How does a binder grip a surface where oily and aromatic side chains sit among charged ones? It must cover the nonpolar parts while leaving each polar group a partner or access to water. Here a nanobody faces that problem on a bacterial transcriptional regulator, at a site made of helix, strand and loop.

Target sequence: MTKEDAGSPPAGEGEKTPLIEYPSVYTFKVMGAQGAGFVEHVRELFKRFLGTELSPDSIREQPSSKGKYVSLSVSVYLLSEEQRRAIYDGLHKDERVIYYL

Starting nanobody: QVQLQESGGGLVQPGSSLRLSCAASGFTFSKNTMHWVRQAPGKGPEWVSSISYSSKYINYATSVKGRFSISRDNPSKTLYLQMNSLRPEDSAVYYCAAQVYDFDSDYHGGTEYRGQGTQVTVSS

Every verdict on binding comes from a prediction of the interface, so structures and outcomes alike are computed, not measured. Numbering runs sequentially along each chain, with no antibody scheme. Each step makes a substitution in the current lead, initially the starting nanobody, and only a predicted improvement is carried forward.

Q: What would you expect K56->A, in CDR2, to do to binding?

A: Probably weaken it. K56 only grazes target E95, yet the alanine variant has no reliable pose. So slight a contact does not explain the loss.

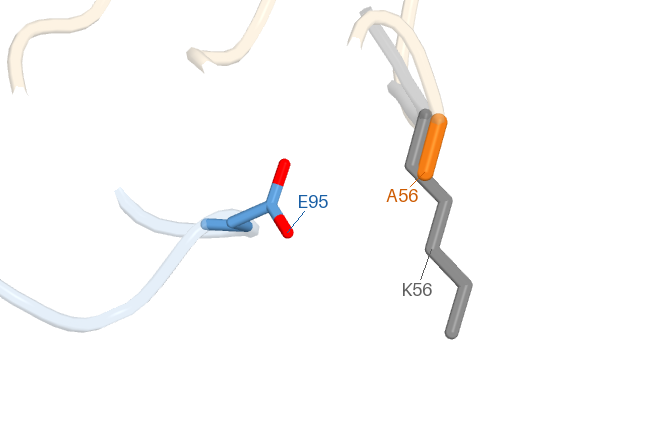
K56->A beside target E95, with the old side chain gray, the new one orange and the target blue. These views use one predicted model apiece and draw its polar contacts as dashes; the text goes by what most predictions agree on, which may be fewer bonds.

Q: Does H108->G, in CDR3, improve affinity?

A: No, predicted affinity is about steady. H108 rests against target T17, R84 and Y88 and hydrogen-bonds to R84. Glycine hardly reaches them and the pose shifts, suggesting that these contacts are dispensable.

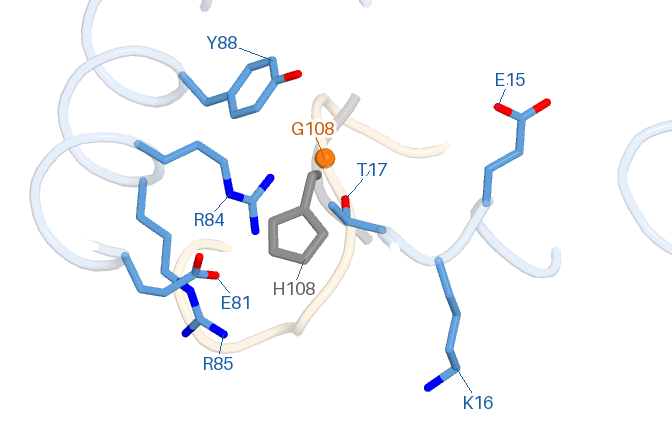
H108->G with target T17, R84 and Y88.

Q: What is the expected effect of Y107->E, in CDR3?

A: Essentially none is expected. Tyrosine lies against target G14 and K16, whereas glutamate only brushes K16, T17 and R84. Placing an acid near basic residues brings no evident reward here.

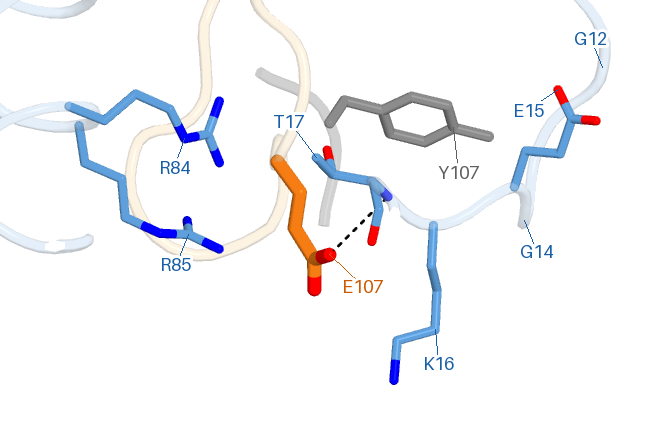
Y107->E with target G14, K16, T17 and R84.

Q: What might Y57->W, in CDR2, do to binding?

A: Probably nothing. Tryptophan covers target E95 and R96 as tyrosine does, so either ring seems to suit this loop.

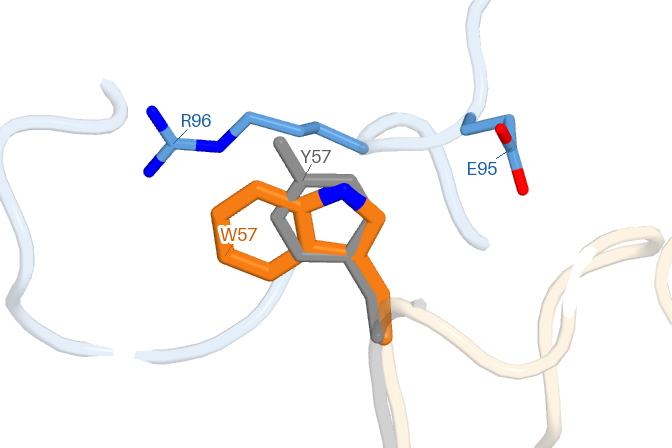
Y57->W with target E95 and R96.

Q: Does Q99->S, in CDR3, raise affinity?

A: No, predicted affinity drops sharply. Binder Q99 lies against target Y99 and Y100 and hydrogen-bonds to the backbone of Y100. Serine, which yields no dependable pose, is probably too short to reach that strand.

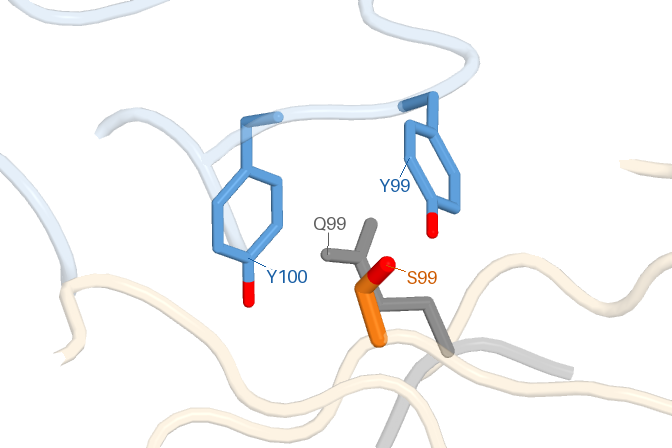
Q99->S with target Y99 and Y100.

Q: How is Y57->Q expected to affect binding?

A: It is expected to diminish binding greatly, and no convincing pose emerges. Flexible, polar glutamine probably cannot replace the broad ring face presented to target E95 and R96.

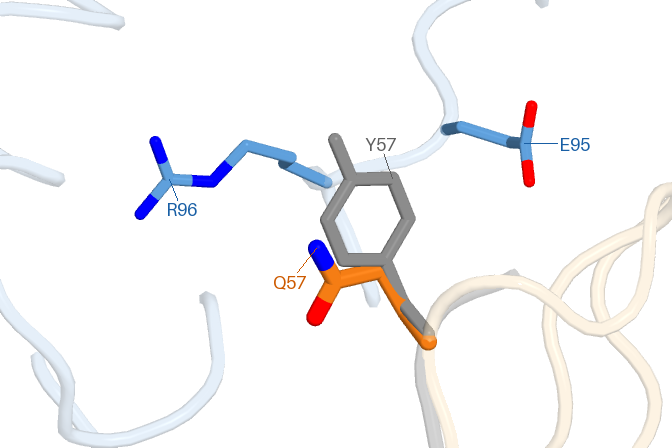
Y57->Q with target E95 and R96.

Q: What, if anything, would K56->T do to binding?

A: Probably weaken it. Like alanine, threonine leaves the pose uncertain. Both remove a positive charge near target E95, so lost attraction is possible, though lysine's marginal contact cannot establish that.

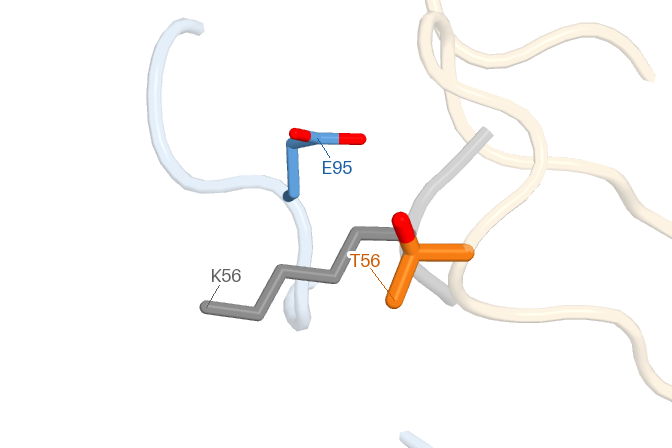
K56->T beside target E95.

Q: Does H108->F improve affinity?

A: No, modelled affinity holds about level. The pose shifts, and phenylalanine meets target P18 in place of T17, R84 and Y88. As with glycine, histidine's side-chain hydrogen bond appears unnecessary.

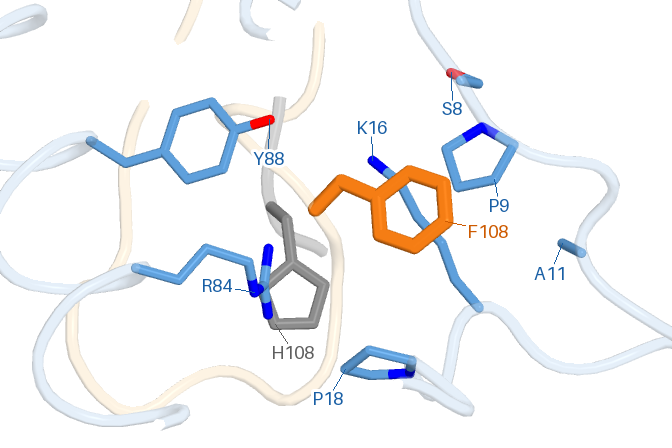
H108->F with target P18, R84 and Y88.

Q: What effect is expected from T111->S, in CDR3?

A: No real change is expected. Removing the methyl trades contact with target G12 for a glancing touch on G14, and binder Y101 loses its contact with target D89. Neither loss seems costly.

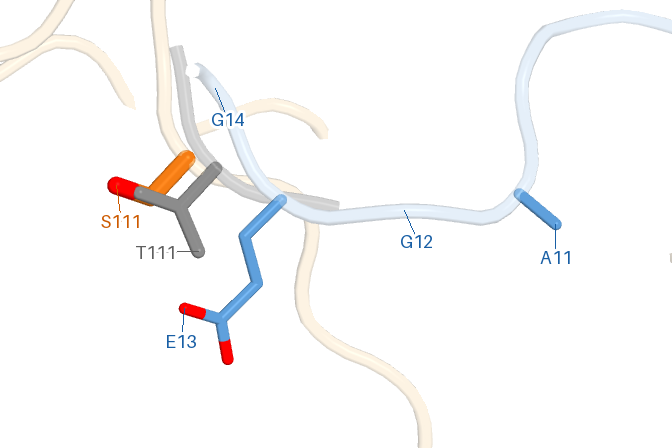
T111->S with target G12 and G14.

Q: What would you expect Y107->H to do to binding?

A: Probably strengthen it, and this variant becomes the current lead. The smaller ring stays against target K16 but gives up G14. With no new contact, the reason for the gain is unclear.

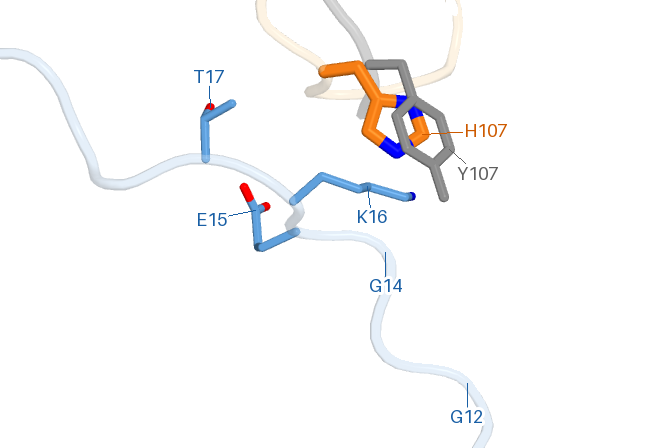
Y107->H with target G14 and K16.

Q: Does Y57->N raise the affinity of the current lead?

A: No, predicted affinity falls steeply, with no trustworthy pose. Both amides fail where tyrosine and tryptophan serve, which suggests that target E95 and R96 need an aromatic surface to lean on.

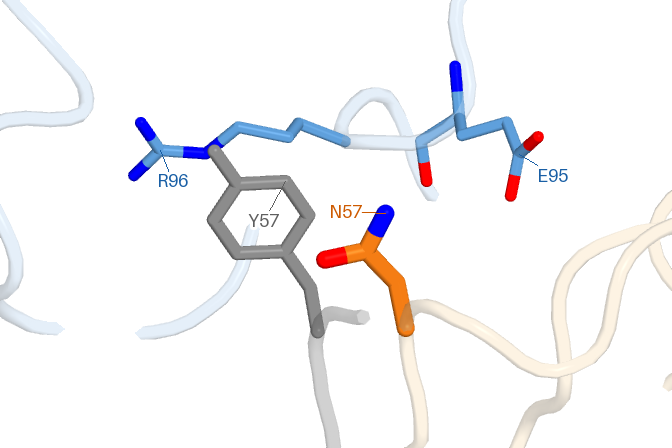
Y57->N with target E95 and R96.

Q: What is the expected effect of Y101->L, in CDR3?

A: It is expected to enhance binding, and it joins H107 in the current lead. Leucine keeps tyrosine's contacts with target Y88, D89 and H92 and adds Y100. The pose shifts: binder F103 gains target Y88 but loses D89 and its backbone hydrogen bond to R85. A compact, branched side chain may fit better between helix and strand.

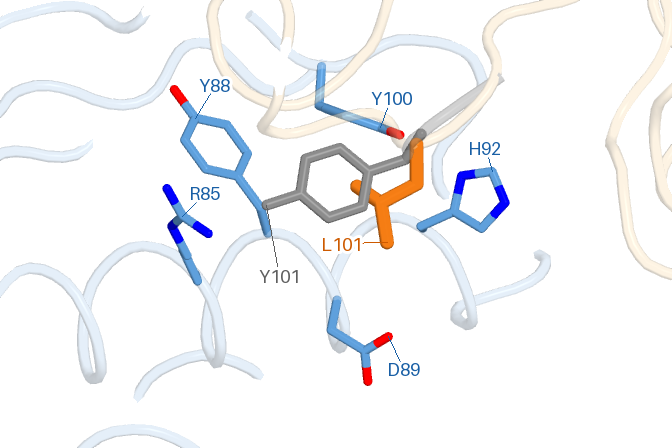
Y101->L with target Y88, D89, H92 and Y100.

Q: What might S52->R, in CDR2, do to binding?

A: Probably weaken it greatly. Serine sits against target E95 and hydrogen-bonds to it, while arginine gives no reliable pose. Despite its complementary charge, arginine is likely too large for the space.

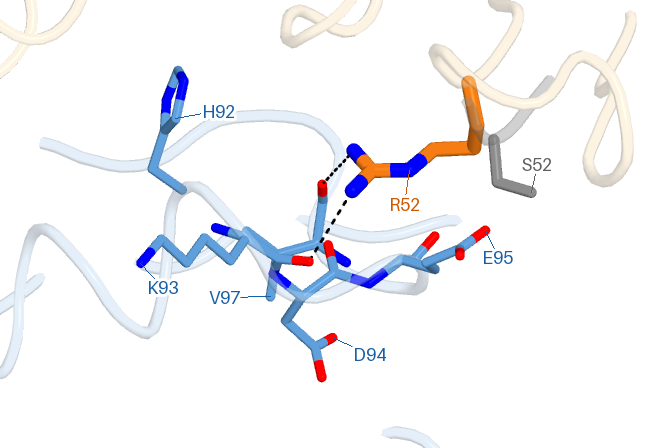
S52->R with target H92, K93, D94, E95 and V97.

Q: Does S50->F, in CDR2, improve affinity?

A: No, computed affinity is about the same. Serine scarcely reaches target I98, whereas phenylalanine contacts both A33 and I98. Binder T33 also gains target I98, but binder H35 loses target Y99, so the changes may cancel.

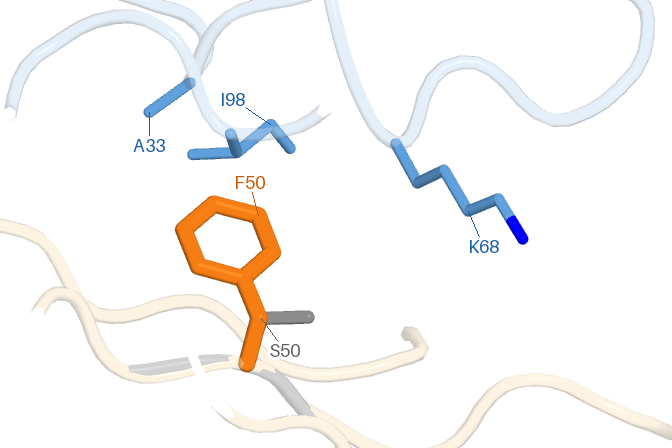
S50->F with target A33, K68 and I98, the old binder overlaid on the new pose.

Q: How is G110->P, in CDR3, expected to affect binding?

A: It is expected to enhance binding, and the current lead takes it up. Glycine merely skims target Y100. Proline settles against target Y88 and Y100, and the backbone of binder H108 gains a hydrogen bond to target R84. The ring plausibly supplies nonpolar surface to both tyrosines while stiffening the loop.

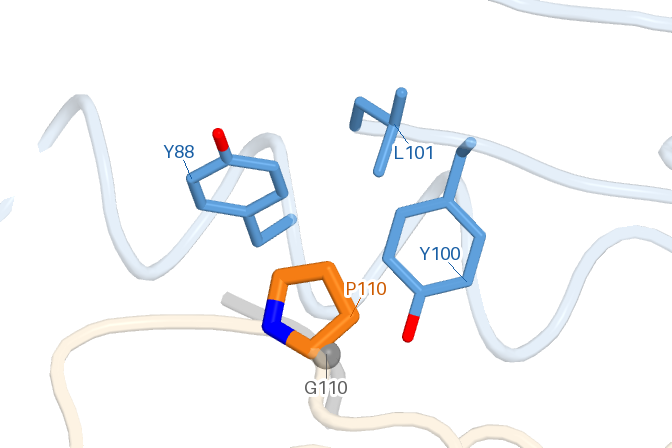
G110->P with target Y88, Y100 and L101.

Q: What would you expect S52->D to do to binding?

A: Probably weaken it greatly, and no dependable pose results. Aspartate replaces the hydroxyl that bonds to target E95 with a negative charge, which likely repels it.

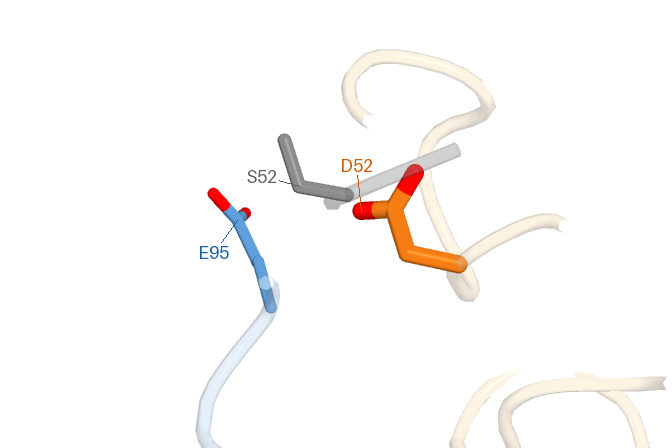
S52->D beside target E95.

The best design of the series carries Y101->L + Y107->H + G110->P. It is predicted to bind far better than the start, and its interface is modelled with confidence.

Final nanobody: QVQLQESGGGLVQPGSSLRLSCAASGFTFSKNTMHWVRQAPGKGPEWVSSISYSSKYINYATSVKGRFSISRDNPSKTLYLQMNSLRPEDSAVYYCAAQVLDFDSDHHGPTEYRGQGTQVTVSS

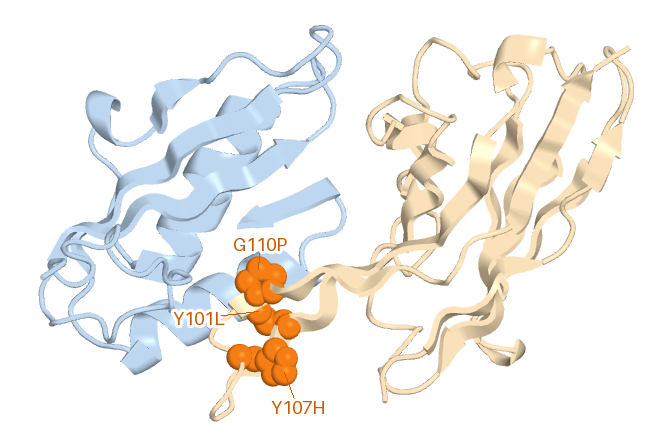
The final complex, with the target pale blue, the binder pale orange and the side chains from Y101->L + Y107->H + G110->P as orange spheres.

The predictions favor a binder that holds three neighboring parts of this target. At the loop bearing target E95 and R96, they favor a small hydrogen-bond donor, serine, at binder position 52 and an aromatic ring at 57, with lysine preferred to alanine or threonine at 56. At the strand bearing target Y99 and Y100, they favor binder Q99, long enough to bond to the backbone. Around target Y88 and Y100, they favor compact nonpolar side chains: leucine at binder position 101 and proline at 110. Histidine is preferred at binder 107, for reasons the contacts leave open.

The predictions argue against arginine or aspartate at binder 52, an amide at 57, and shortening 99 to serine. The substitutions tried at binder 50, 108 and 111 make little predicted difference, so a contact gained or lost is not by itself a reason to expect a change in binding.